User: The target is a bacterial nickel-responsive regulator.

Target sequence: MANINEETQRFTVSLPKQLNDILDVKLQRHAYSSRSEYIRDLIREDMIRDEWKEGESELVGVLTLIYDHHQTGLVEKLVSIQHDHHVHVLCTTHVHIDHFNCLETIIIRGVGTRIEQLCNAISGLKGVRFAQLTRTATVPA

Starting minibinder: GSEEKYIYIPIPYTGADGRERVLELKIPEEEFAEHRRLIELNVEQTKRAVNEFFRRERERRRRRRRR

Every structure and every effect on binding discussed here comes from computation, not experiment.

The first round is L23V, in the binder's second strand. Leu23 has no contacts to go on, since the starting design cannot be placed reliably on the target. What happens?

Reply: The substitution is predicted to be advantageous and is kept. The binder now settles into place, with Val23 against target Ile97. Valine's branched side chain favors strands, which may help position this hydrophobic contact.

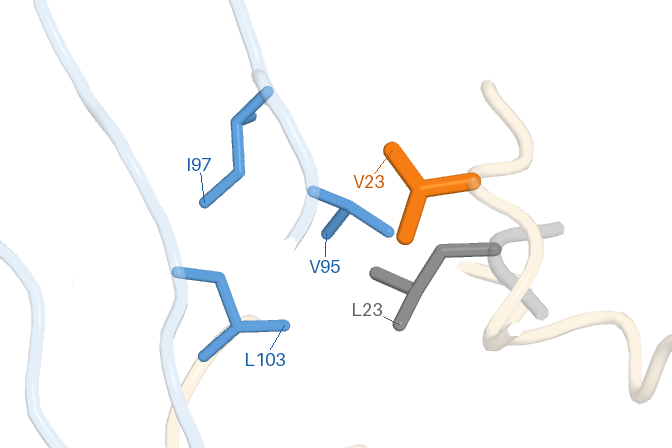
L23V beside target Val95, Ile97 and Leu103, with the old side chain gray, the new one orange and target residues blue. Throughout, dashed lines are the polar contacts of just the one model drawn; the text counts only contacts that most of the models share.

User: In the same strand, Ile27 rests on target Thr93. What does I27V do?

Reply: It makes no real difference to the prediction and is not kept. Valine, a carbon shorter, only grazes target Cys91 and Thr93.

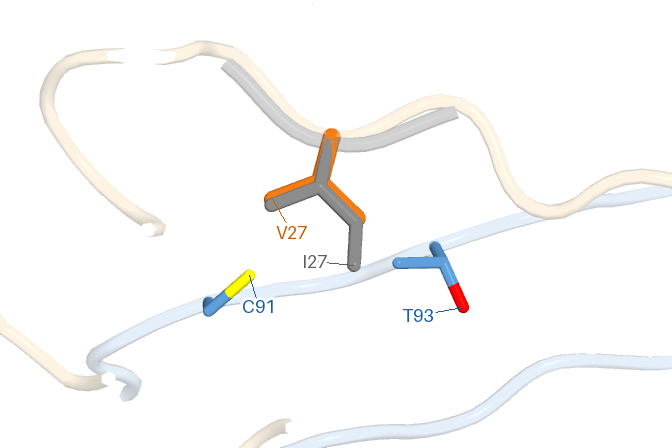
I27V with target Cys91 and Thr93.

User: Leu38, in the binder's second helix, lies against target Val60 and Ile107. How does L38K fare?

Reply: It comes out far behind in the prediction, and the binder loses any dependable placement. Lysine probably brings a charge onto a hydrophobic patch that cannot compensate for it.

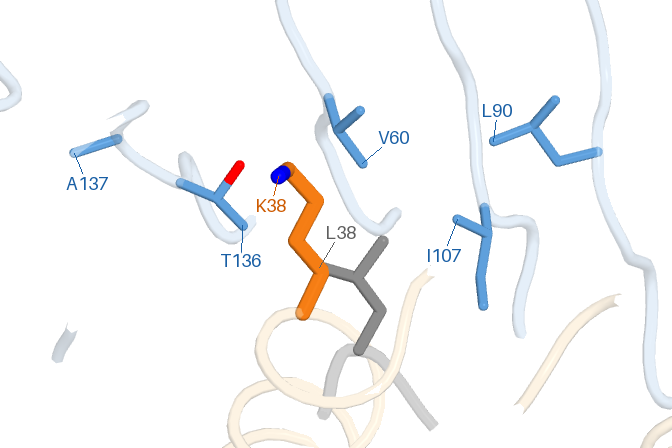
L38K with target Val60, Leu90, Ile107, Thr136 and Ala137.

User: And E24Q? Glu24, in the second strand, just brushes target Val95.

Reply: That is predicted to be tolerated, without a gain, so Glu24 stays. Glutamine makes the same faint contact, suggesting the charge matters little here.

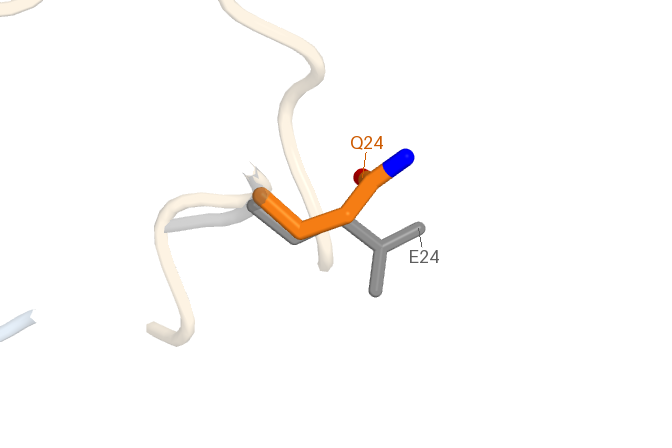
E24Q, with no target residue near enough to draw.

User: Asn42, in the second helix, sits against target Val62 and Thr105 and hydrogen-bonds to the latter. What about N42A?

Reply: It comes out ahead in the prediction and joins the best design so far. Ala42 nestles against target Val62 and Ile107. Binder Thr46 now hydrogen-bonds to target Thr105 instead of packing there, and binder Leu41 loses its contact with target Thr134. A small, helix-favoring residue likely suits this nonpolar spot, while a neighbor takes over the hydrogen bond.

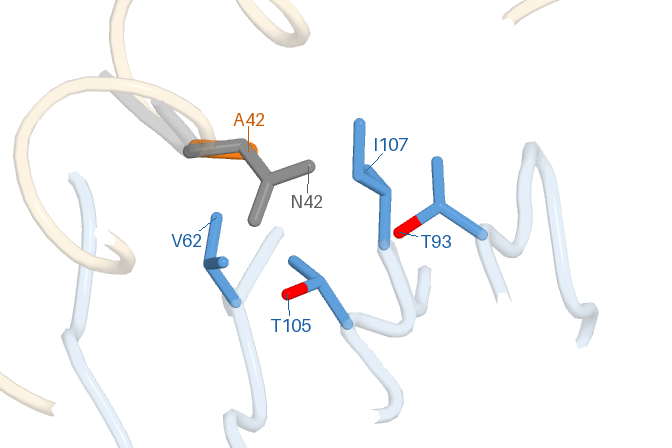
N42A with target Val62, Thr93, Thr105 and Ile107.

User: Back at Leu38, which covers target Val60 and Ile107, what does L38D do?

Reply: It is predicted to be severely damaging. Aspartate leaves both residues and meets target Thr136 instead. With either charge faring badly, the position seems to need hydrophobic packing.

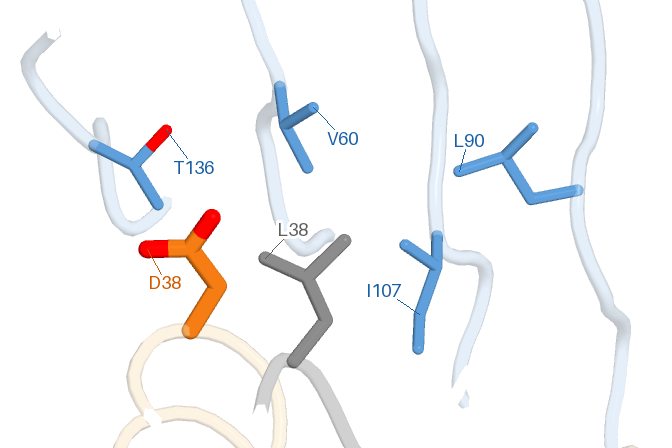
L38D with target Val60, Leu90, Ile107 and Thr136.

User: This round pairs H35N with F54L. His35, in a binder loop, leans on target Leu90, and Phe54, in the second helix, on target Ile97. What is the result?

Reply: The pair falls far behind in the prediction, leaving the binder's position uncertain. Each substitution removes a ring from a hydrophobic partner, so either or both could be responsible.

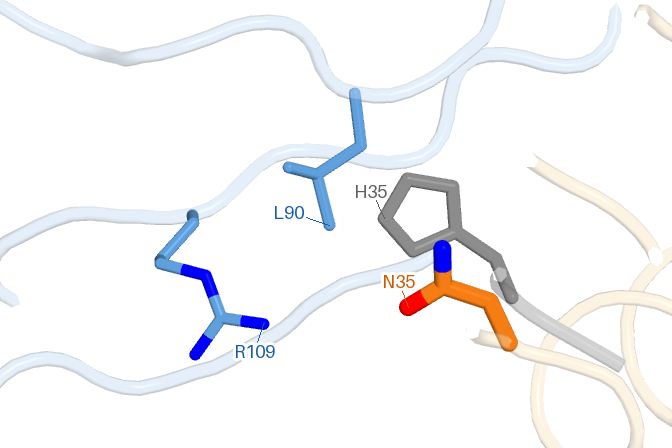
H35N with target Leu90 and Arg109.

User: Phe53, also in the second helix, fits among target Ile66, Asn101, Arg129 and Phe130. How about F53Y?

Reply: It is predicted to be damaging and is dropped. Tyrosine keeps target Ile66 and Arg129 but loses Asn101 and Phe130, while binder Ile39 parts from target Cys91. The added hydroxyl may disturb how the ring sits.

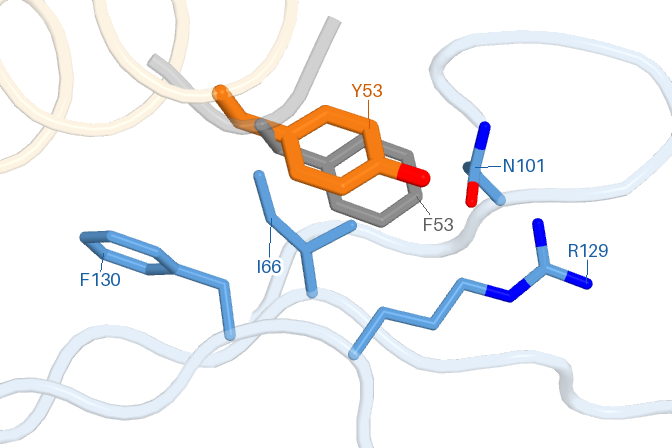
F53Y with target Ile66, Asn101, Arg129 and Phe130.

User: Along that helix, Val50 contacts target Leu103. What follows from V50L?

Reply: This one is predicted to be advantageous and is carried forward. Leu50 reaches both Ile97 and Leu103 on the target, although binder Tyr13 no longer sits firmly against Ile97. Leucine probably fills this hydrophobic space better, and it also favors helices more than valine does.

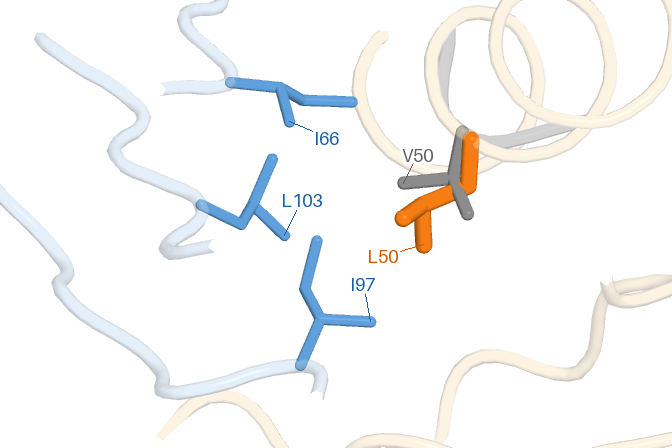
V50L with target Ile66, Ile97 and Leu103.

User: I27V comes up again, now with Ala42 and Leu50 present. Ile27 still rests on target Thr93. How does it go?

Reply: This time it comes out far behind in the prediction. Valine again makes only glancing contact with target Cys91 and Thr93, so the contacts don't explain the difference. Tolerance in one design need not carry over to another.

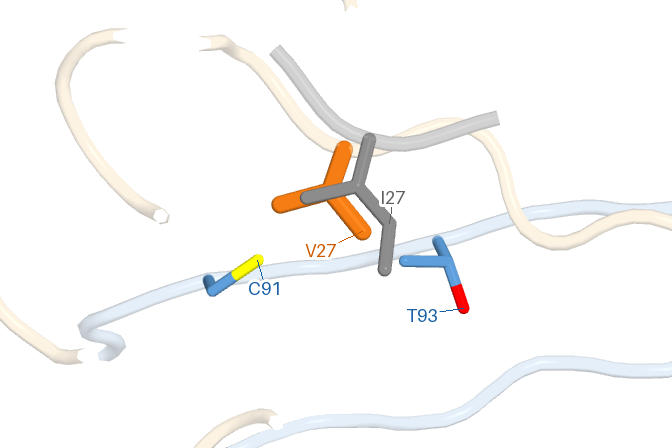
I27V with target Cys91 and Thr93.

User: What about E24L with Q45N? Glu24 skims target Val95, while Gln45, in the second helix, lies against target Thr134 and hydrogen-bonds to it.

Reply: Together they are predicted to be highly damaging. Leu24 and Asn45 keep the same contacts, hydrogen bond included, so the cause is unclear and cannot be assigned to either.

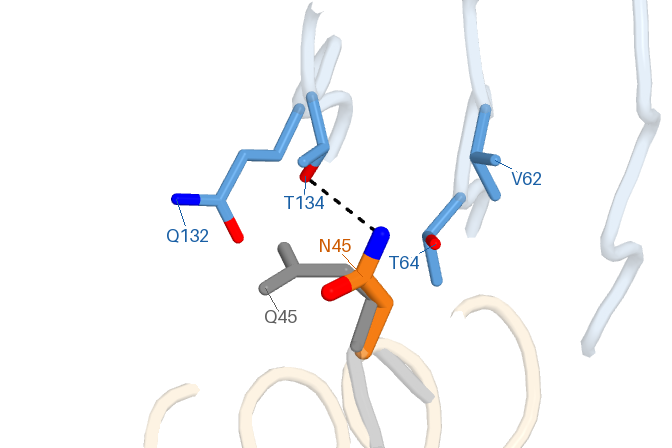
Q45N with target Val62, Thr64, Gln132 and Thr134.

User: F53Y returns, now alongside Leu50. Phe53 still touches target Ile66, Asn101, Arg129 and Phe130. What happens here?

Reply: The prediction puts it far behind the best design so far. Tyrosine holds target Ile66, Arg129 and Phe130 and hydrogen-bonds to Asn101, and binder Leu41 gains target Thr136. These contacts don't account for the loss, but they show that an extra hydrogen bond guarantees no improvement.

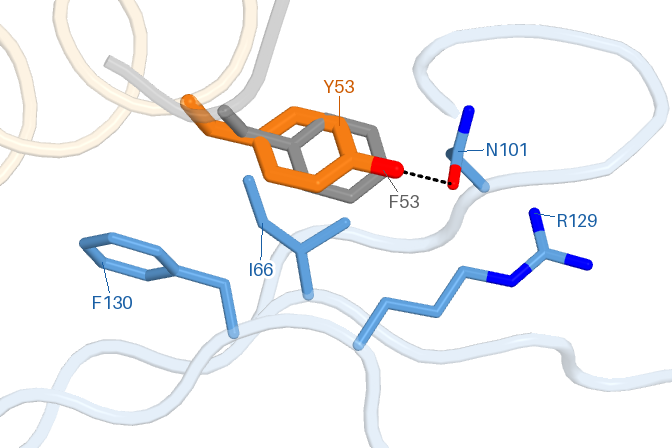
F53Y with target Ile66, Asn101, Arg129 and Phe130.

User: Tyr13, in the binder's first strand, now only brushes target Ile97. What does Y13V do?

Reply: It is predicted to be strongly damaging. Valine makes no lasting contact with the target. Binder Arg21 gains a hydrogen bond to the backbone of target Ile97, but binder Ala49 comes away from target Thr64. The tyrosine may therefore support the binder's shape or seating.

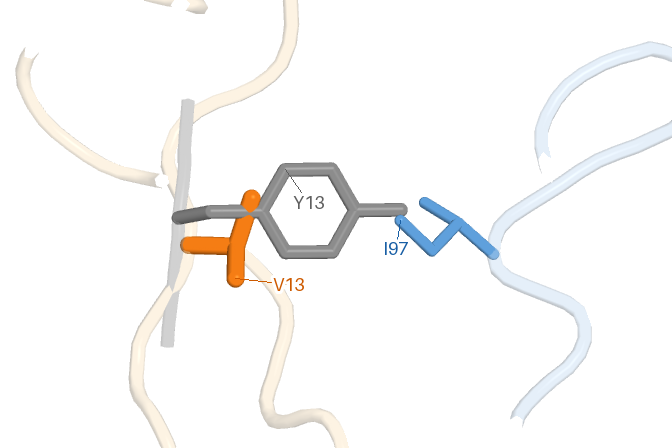
Y13V with target Ile97.

User: And S2G? Ser2, in the loop at the binder's start, has no persistent target contact.

Reply: The prediction is essentially unchanged, and Ser2 stays. Glycine doesn't engage the target either, as expected away from the interface.

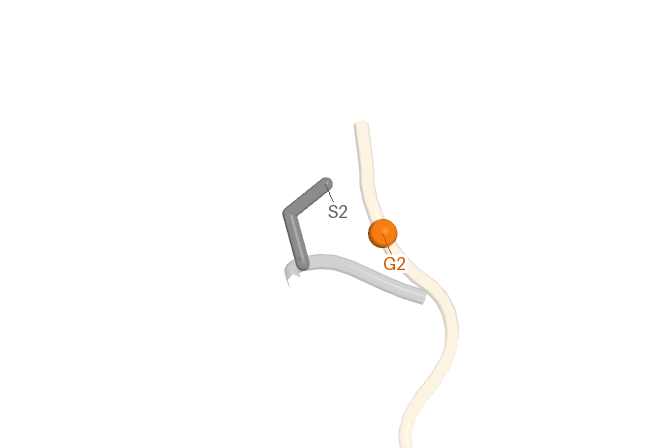
S2G, with no target residue within drawing range.

User: Glu24 still touches target Val95 lightly. How does E24I fare?

Reply: It is predicted to be tolerated, with no benefit, and is not adopted. Isoleucine remains at the fringe of target Val95, probably too distant for its hydrophobicity to help.

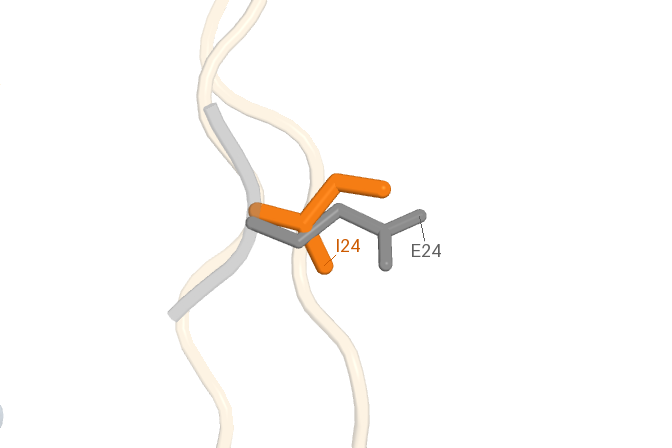
E24I, with no target residue close enough to show.

User: What about F53L, replacing the ring that meets target Ile66, Asn101, Arg129 and Phe130?

Reply: It comes out far behind in the prediction, and no reliable arrangement of the complex remains. Together with the tyrosine results, this suggests the site prefers a flat aromatic ring without a polar tip.

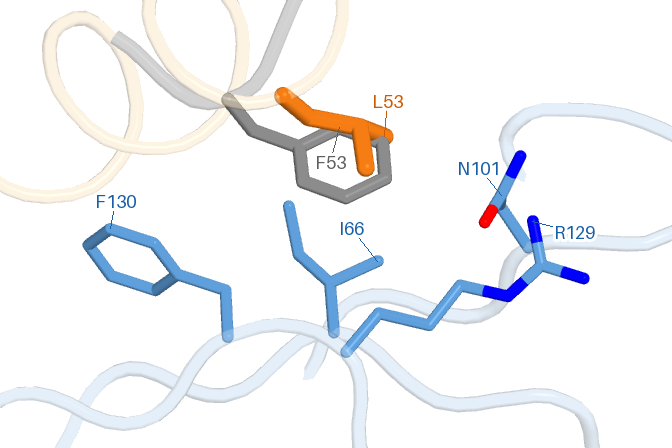
F53L with target Ile66, Asn101, Arg129 and Phe130.

User: This round combines E31D and Q45S. Glu31, in the binder's first helix, grazes target Leu90 and Cys91, and Gln45 has its packing and hydrogen bond with target Thr134. What is the outcome?

Reply: The pair is predicted to be advantageous, and both are kept. Asp31 just touches target Cys91, while Ser45 retains the hydrogen bond to target Thr134 without the packing. Serine may make that bond with less flexibility to give up, but neither substitution is tried alone, so the credit cannot be divided.

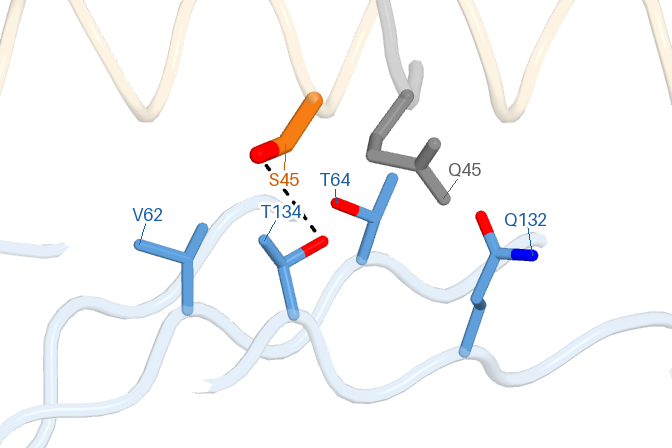
Q45S with target Val62, Thr64, Gln132 and Thr134.

User: Which design is best overall, and what does this target want from a binder?

Reply: The best carries L23V, E31D, N42A, Q45S and V50L. It comes out far ahead of the start in the prediction, with a confidently modelled interface.

Final sequence: GSEEKYIYIPIPYTGADGRERVVELKIPEEDFAEHRRLIELAVESTKRALNEFFRRERERRRRRRRR

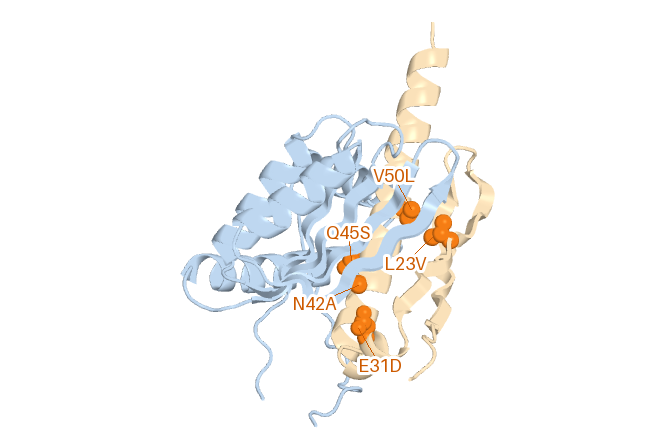
The whole final complex, target pale blue and binder pale orange, with side chains that differ from the start as orange spheres.

The predictions favor a helix laid across the target's strands with a largely nonpolar face. On the binder, that means hydrophobic Leu38 against target Val60 and Ile107, small Ala42 against Val62 and Ile107, and the longer Leu50 spanning Ile97 and Leu103. Aromatic Phe53 sits among target Ile66, Asn101, Arg129 and Phe130, while binder Ser45 and Thr46 supply hydroxyls that hydrogen-bond to target Thr134 and Thr105, respectively.

Around these, binder Leu41 meets target Val62, Ala49 meets Thr64 and Phe130, and Glu52 and Arg56 also lean on Phe130. In the binder's strands, the predictions favor valine at 23, isoleucine at 27 against target Thr93, and tyrosine at 13. Binder positions 2 and 24 appear permissive in single substitutions.

They disfavor a charge at binder position 38, tyrosine or leucine at 53, and valine at 13 or, in the improved design, at 27. They also weigh against pairing E24L with Q45N, and against replacing His35 and Phe54 together with asparagine and leucine, which removes the rings resting on target Leu90 and Ile97.